How does a binder grip a site made largely of loops, where exposed backbone needs hydrogen-bond partners and charged side chains lie beside greasy ones? That is the problem posed by this bacterial DUF433 domain-containing protein, and our binder is a nanobody. Every structure and outcome here is a computed prediction, with no assay behind it.

Target sequence: MRDKELLERITIDSRVMARKPVIRGTWLTAEYILNLLANGATKEEILEEYKGFTQEDICACILFASKALRKRH

Starting nanobody: QVQLVETGGGLVQAGGSLRLSCAASGNIDNIKRVGWYRQAPGKQRELVAAITFPGIIDYADSVQGRFTISRDNAKNAVYLQMNSLTPEDTAVYFCNAIKGKGYRLSDIQDYWGQGTQVTVSS

A model of the two together, with the target as the first chain:
């Protein structure tokens, strides 16, 4: 999947958060998903817990964070 | 079926502090997110602080470091501590609650309070 298509899954939605990006169509932030991974959750566990998520949604969160790190430097 | 009541607004001098309260009543099960919005005359309503069920907090850039959102689950209340106030913070402040059973925005309802006026004099 091209980076552009993947990144379209992440948006800022003022109904949910002021600055923090969310997975499109949900109230869950990319940061929240990344924190689950950082605390040891597997992609499989996340997909089971959050019905309707796809592996692409999780990959989008990771790619978004990677791009944000480039912008900081 | 959720009622939100904001209190704590008023007139304060620049540099001062106010604490806003948002009390929720009615059918409050499954409130997933509470946000404080403000609307100044001639401007669009903007989200200034939010707190979600897992405890994720976010602030607008204009209030980061000065405002603190917190939650008291025993009292079904959310607070906004506003420090170092400036005239630019003058607005009507609204509490908004998002209630939902899933994680998708299509499955949520939101509720609004009537607002409380905050006026910061120079």

Numbering runs sequentially along each chain, not by an antibody convention. All swaps are in the nanobody, and each mutant is built on and compared with the incumbent, the best design so far.

Problem: What happens when CDR3 takes G102I and Y103S together?

Solution: The mutant ranks lower. In the incumbent, both positions hydrogen-bond through their backbones to target W27, and the tyrosine lies against target W27, L28 and Y50. The mutant has no reliable pose. Crowding at 102 or lost surface at 103 could be responsible.

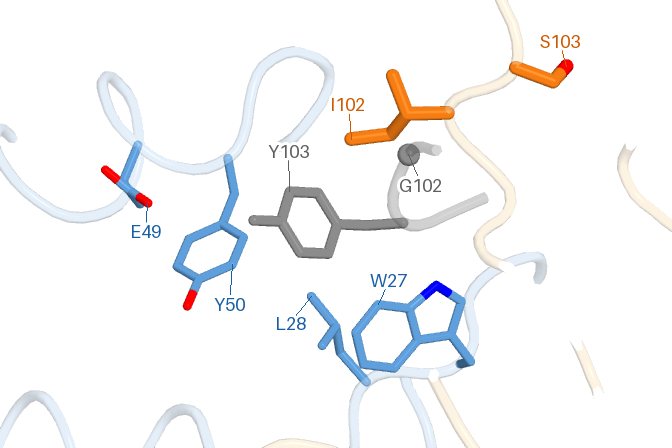
G102I and Y103S overlaid on the incumbent's pose near target W27, L28, E49 and Y50, with old side chains gray, new ones orange and target residues blue. Throughout, dashed lines are the polar contacts of just the one model drawn; some don't hold up in repeat predictions, and the text doesn't count them.

Problem: How does Y59Q in CDR2 fare alongside I98D in CDR3?

Solution: This is a predicted loss, with no dependable pose. Binder Y59 only grazes target A18 and R19, and binder I98 only grazes target R15. An aspartate might seem a natural partner for that arginine, but nothing shows such a pair forming.

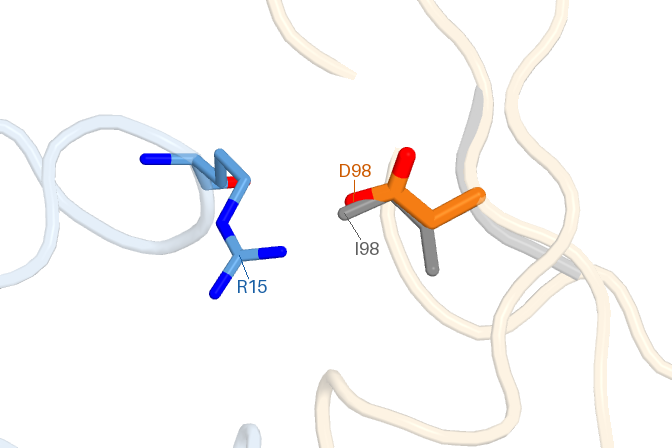
I98D overlaid on the incumbent's pose beside target R15.

Problem: Can CDR2 trade an acid for its amide, with D58N?

Solution: The mutant is expected to be a weaker binder. Binder D58 rests against target M17, R19 and K20 and hydrogen-bonds to the backbone of target A18, R19 and K20. Asparagine keeps the shape but loses the charge and turns an acceptor into a donor. No trustworthy pose results, suggesting that this loop needs the carboxylate.

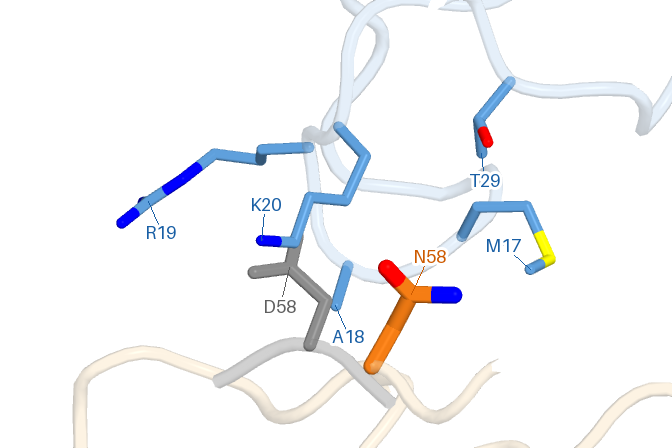
D58N with target M17, A18, R19, K20 and T29.

Problem: What does Y59Q do by itself?

Solution: It comes out behind in the prediction, so the earlier pair did not need I98D to lose. The tyrosine's faint contact with target A18 and R19 does not explain why glutamine leaves the pose uncertain.

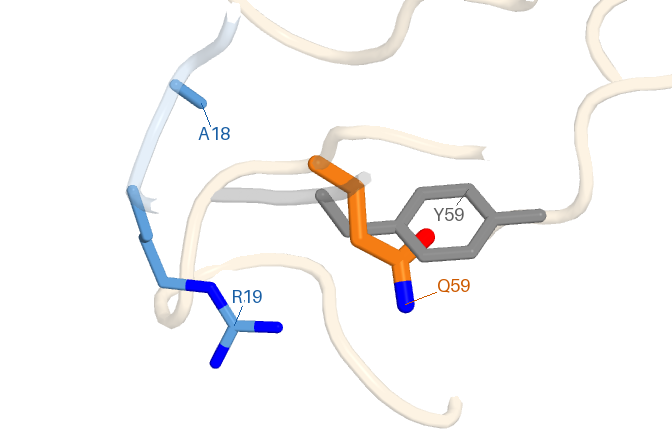
Y59Q overlaid on the incumbent's pose near target A18 and R19.

Problem: Suppose we shrink two CDR3 side chains, with Y103G and L105A?

Solution: The result is inferior by the score and has no settled pose. Binder Y103 covers target W27, L28 and Y50, while binder L105 sits against target V16, G25, T26 and W27. Their backbones bond to target W27 and G25 respectively. Those bonds remain chemically possible, but the side chains probably help hold them in place.

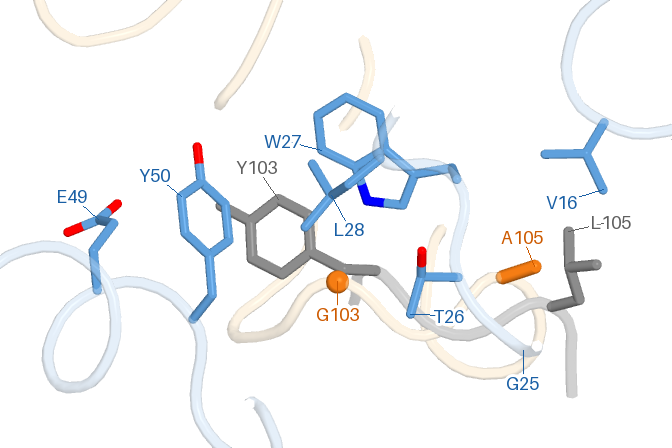
Y103G and L105A with target V16, G25, T26, W27, L28, E49 and Y50.

Problem: What about K32V in CDR1 with G102F in CDR3?

Solution: The pair ranks lower. Binder K32 leans on target W27, and the backbone of binder G102 bonds to the same residue. Hydrophobic groups sound attractive near a tryptophan, yet no convincing pose emerges. Valine may lack reach, or phenylalanine may lack room.

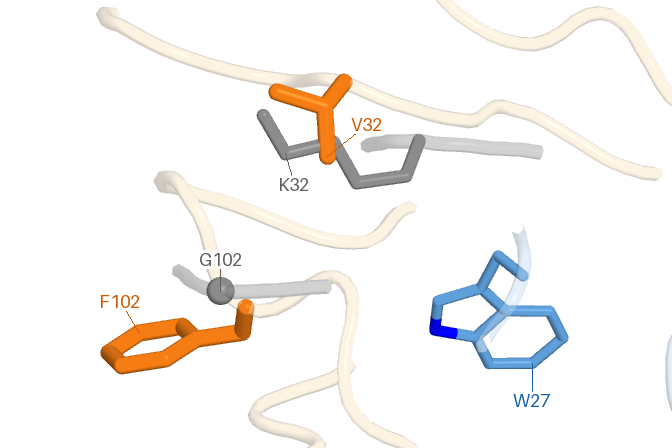
K32V and G102F beside target W27.

Problem: Where does P54I in CDR2, combined with G102L, leave us?

Solution: We get a predicted loss and an unresolved pose. Binder P54 nestles against target W27 and Y32 and restrains its own loop. Glycine 102, bonded to target W27, permits backbone angles that leucine resists. Either swap could distort a loop, and we cannot separate them.

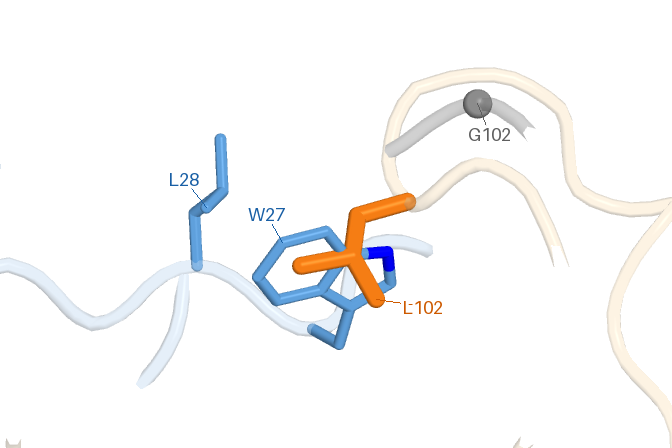
G102L overlaid on the incumbent's pose near target W27 and L28.

Problem: How does a hydrocarbon side chain do in CDR2, with D58L?

Solution: The mutant is expected to be a weaker binder, and its placement is uncertain. Leucine could in principle pack against target M17, but it cannot make the aspartate's side-chain bonds to the backbone of target A18, R19 and K20. Covering those polar groups without partnering them is likely costly.

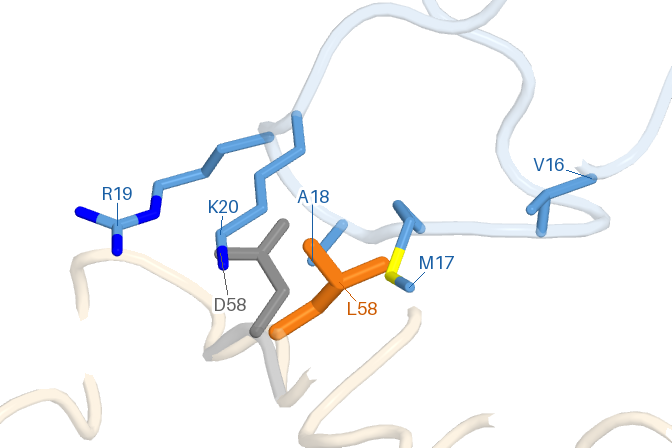
D58L with target V16, M17, A18, R19 and K20.

Problem: What follows from R104Q and L105Q, side by side in CDR3?

Solution: This mutant comes out behind in the prediction, with no firm pose. Binder R104 merely brushes target G25, T26, W27 and G52, whereas binder L105 is well packed around target V16 and W27. A polar amide replacing leucine is the natural suspect, though losing the arginine may also matter.

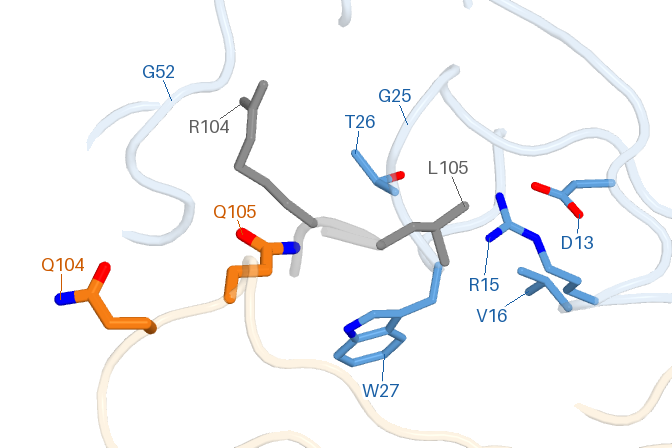
R104Q and L105Q overlaid on the incumbent's pose near target D13, R15, V16, G25, T26, W27 and G52.

Problem: What if the CDR2 tyrosine becomes aliphatic, with Y59L?

Solution: Y59L is inferior by the score. Like glutamine, leucine gives no reliable pose, so polarity alone is an unlikely explanation. The tyrosine hardly reaches target A18 and R19, and the contacts leave the cause open.

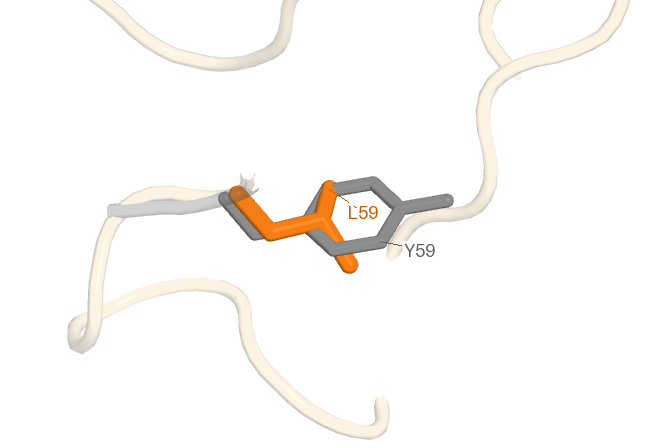
Y59L overlaid on the incumbent's pose, with no target residue near enough to draw.

Problem: And an aromatic ring in CDR2, with D58F?

Solution: It ranks lower, and cannot be placed with confidence. Phenylalanine brings bulk and no hydrogen-bond acceptor to the spot where aspartate meets the backbone of target A18, R19 and K20. Extra surface apparently cannot replace those bonds.

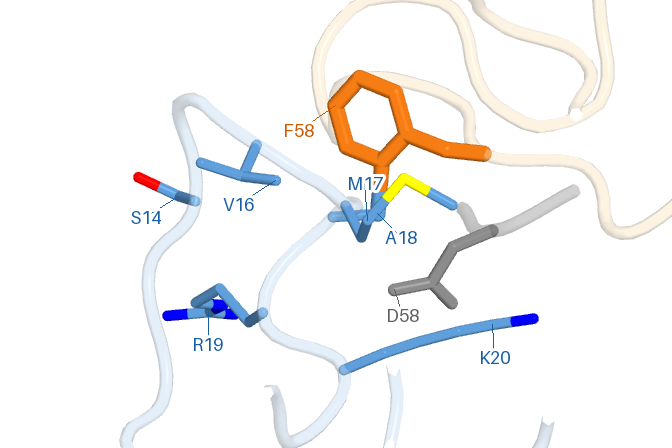
D58F with target S14, V16, M17, A18, R19 and K20.

Problem: How do D58Y in CDR2 and Y103R in CDR3 behave together?

Solution: The outcome is a predicted loss, without a credible pose. Tyrosine's distant hydroxyl is probably a poor substitute for the carboxylate at target A18 to K20, and arginine brings charge where a ring lay on target W27, L28 and Y50. Neither swap can be blamed alone.

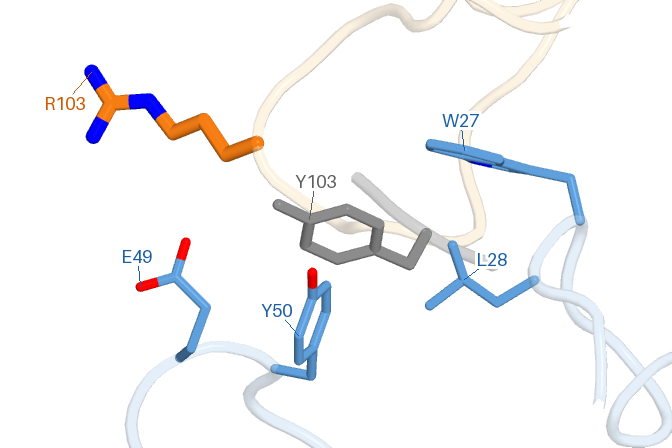
Y103R overlaid on the incumbent's pose near target W27, L28, E49 and Y50.

Problem: What happens with I57T in CDR2 and I108A in CDR3?

Solution: The mutant is expected to be a much stronger binder and becomes the incumbent, carrying both swaps forward. Position 57 keeps its backbone bond to target K20, and position 108 has no lasting target contact either way. Elsewhere, binder L47 gains packing with target S14, binder I56 with target E31 and binder Y103 with target K51, while binder L105 loses it with target W27. The loops may be settling differently, but the direct contacts do not explain the gain or credit either swap.

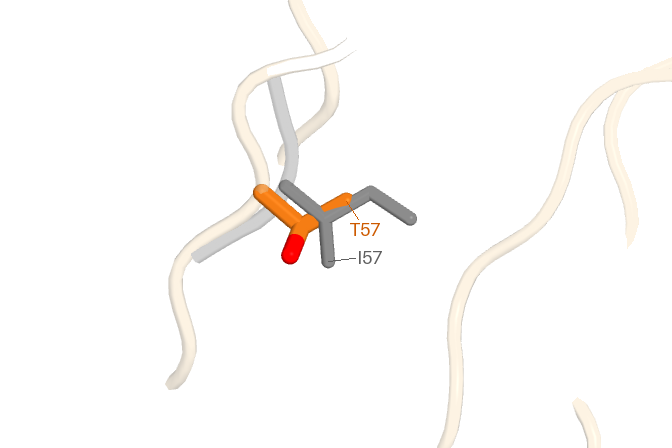
I57T, with no target residue near enough to draw.

Problem: What does the added bulk of A50L do in CDR2?

Solution: It comes out far behind in the prediction. The alanine just skims target V16 and M17, which might suggest a gap to fill. Leucine leaves no dependable pose, so the space is probably too tight.

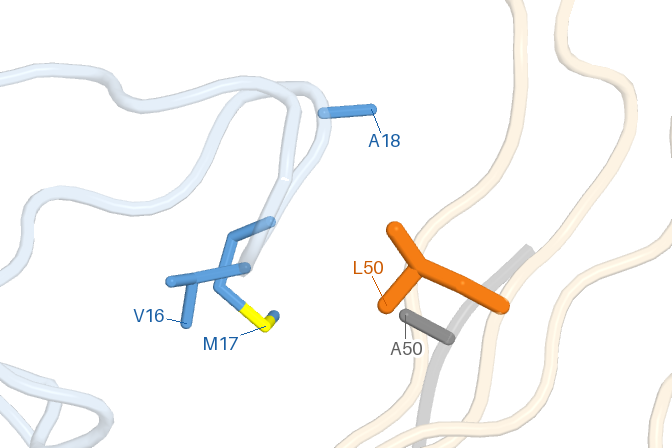
A50L with target V16, M17 and A18.

Problem: What if two arginines go, with R33W in CDR1 and R104A in CDR3?

Solution: This is a large predicted loss, with the pose undetermined. Binder R33 hydrogen-bonds to the backbone of target R15 and V16 and packs against V16, a pattern tryptophan is unlikely to reproduce. Binder R104 only skirts target G25 to W27 and G52. That points toward position 33 without proving it.

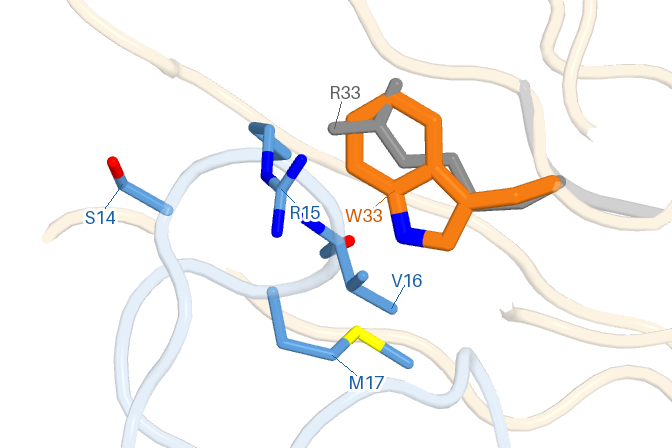
R33W overlaid on the incumbent's pose near target S14, R15, V16 and M17.

Problem: How does Y103I fare alone in CDR3?

Solution: It is superior by the score and joins the incumbent. By now the tyrosine packs against target T26, W27, L28, Y50, K51 and F53, and bonds to the backbone of K51 and F53. Isoleucine gives up those side-chain bonds, keeps the backbone bond to target W27, and nests among target T26, L28, Y50, G52 and F53. Binder L105 also regains its packing on target W27. A compact hydrophobe seems to suit this patch, which fits the earlier losses of mutants containing serine, glycine or arginine here.

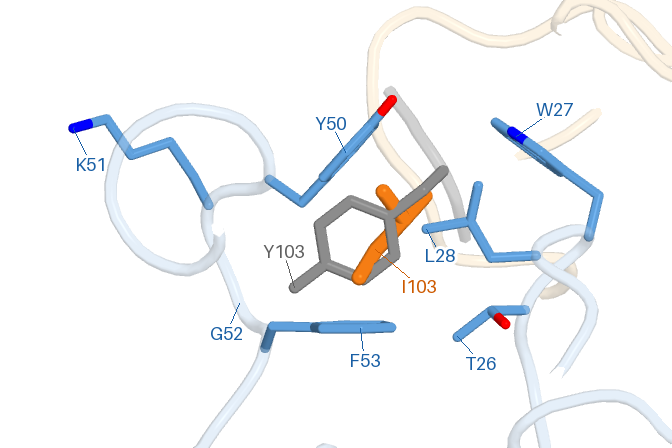
Y103I with target T26, W27, L28, Y50, K51, G52 and F53.

Problem: What comes of neutralizing two acids, with D58S in CDR2 and D110Q in CDR3?

Solution: The mutant is expected to be a much weaker binder. In the incumbent, binder D58 forms a salt bridge with target R19, and binder D110 with target R15. Both vanish. Serine still bonds to the backbone of target M17, R19 and K20, but glutamine holds no steady contact.

Binder R33 also loses its bond to target R15 and shifts its packing from target V16 to M17, which binder I56 releases. New contacts from binder Y37 and L47 to target R15 do not compensate. Charge pairing appears important, though we cannot divide the loss between the swaps.

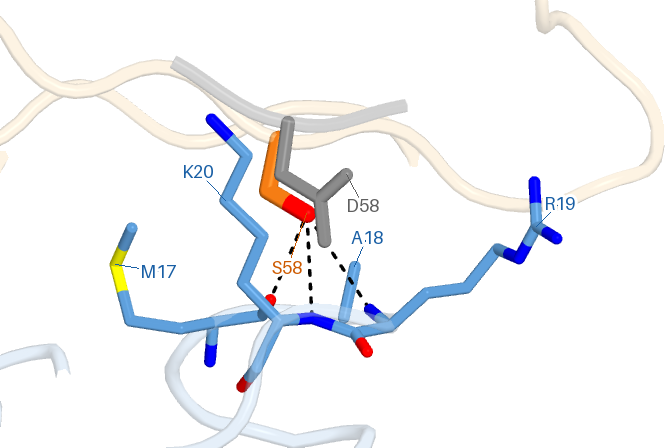
D58S with target M17, A18, R19 and K20.

Problem: What about Y59V in CDR2 together with G100A in CDR3?

Solution: The pair is a predicted gain, and both swaps enter the incumbent. Position 59, which now has a backbone bond to target R19, keeps it, and position 100 still only grazes target W27. New packing appears between binder A50 and target M17, binder P54 and target W27, and binder D61 and target R19. Branched valine may steady its strand in a way glutamine and leucine do not, or alanine may stiffen CDR3. The background has also changed since those earlier swaps, so the credit stays unassigned.

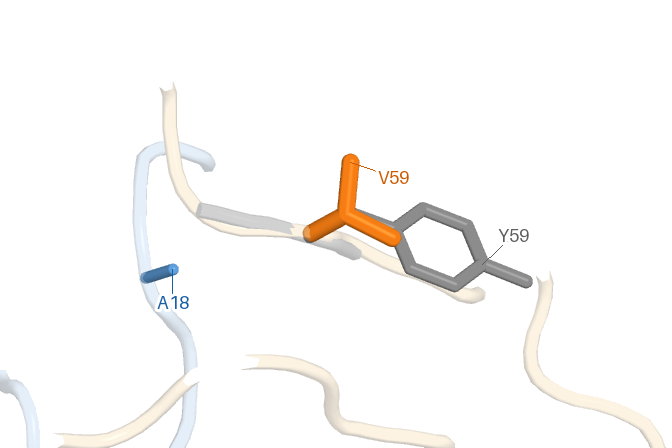
Y59V beside target A18.

Problem: What does K32G do in CDR1?

Solution: It ranks far lower. The lysine lies against target W27, which glycine scarcely reaches. Binder T52 and A100 pick up contact with that tryptophan, but binder P54 loses it, binder A50 leaves target M17, and binder I56 leaves target E31. The long side chain probably both covers the ring and helps seat the nanobody.

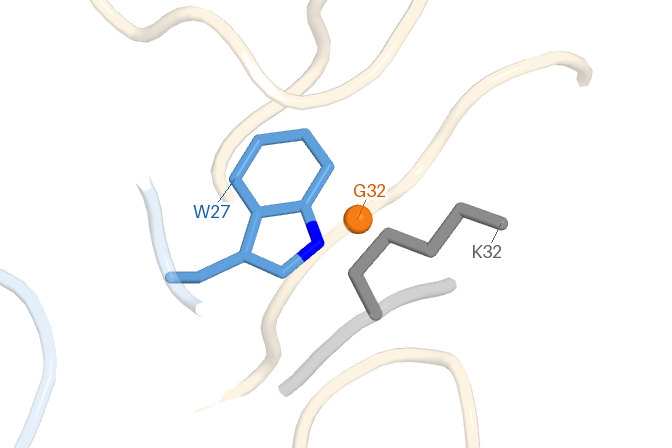
K32G beside target W27.

The best design overall carries I57T, Y59V, G100A, Y103I and I108A. It ranks far higher than the start, and its interface is predicted with confidence.

Final nanobody: QVQLVETGGGLVQAGGSLRLSCAASGNIDNIKRVGWYRQAPGKQRELVAAITFPGITDVADSVQGRFTISRDNAKNAVYLQMNSLTPEDTAVYFCNAIKAKGIRLSDAQDYWGQGTQVTVSS

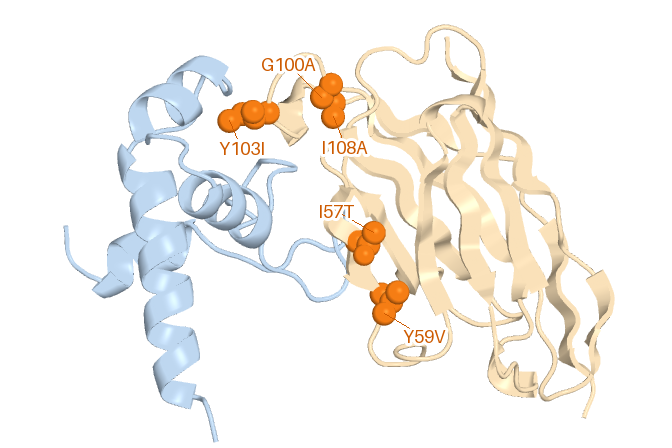
The final complex, with the target pale blue, the nanobody pale orange and the side chains that differ from the start as orange spheres.

So what does this target want? Along the target loop from R15 to K20, the predictions favor precise polar partners. Binder D58 bonds to the backbone and pairs with target R19, and every mutant replacing it ranks lower. Binder R33 also bonds to that backbone, while binder D61 and D110 pair with target R19 and R15.

Around target W27, the predictions favor close packing: a long side chain at binder 32, proline at 54, isoleucine at 103 and leucine at 105, with backbone bonds from 102, 103 and 105. Of these, only 32 and 103 are tested singly.

The predictions argue against neutralizing the acid at binder 58, enlarging A50 to leucine or stripping K32. Bulk at G102 and polar or tiny side chains at 103 and 105 also look unfavorable, though only in paired swaps. Finally, they favor keeping T57 with A108 and V59 with A100, whose side chains do little at the interface but may help position the residues that carry it.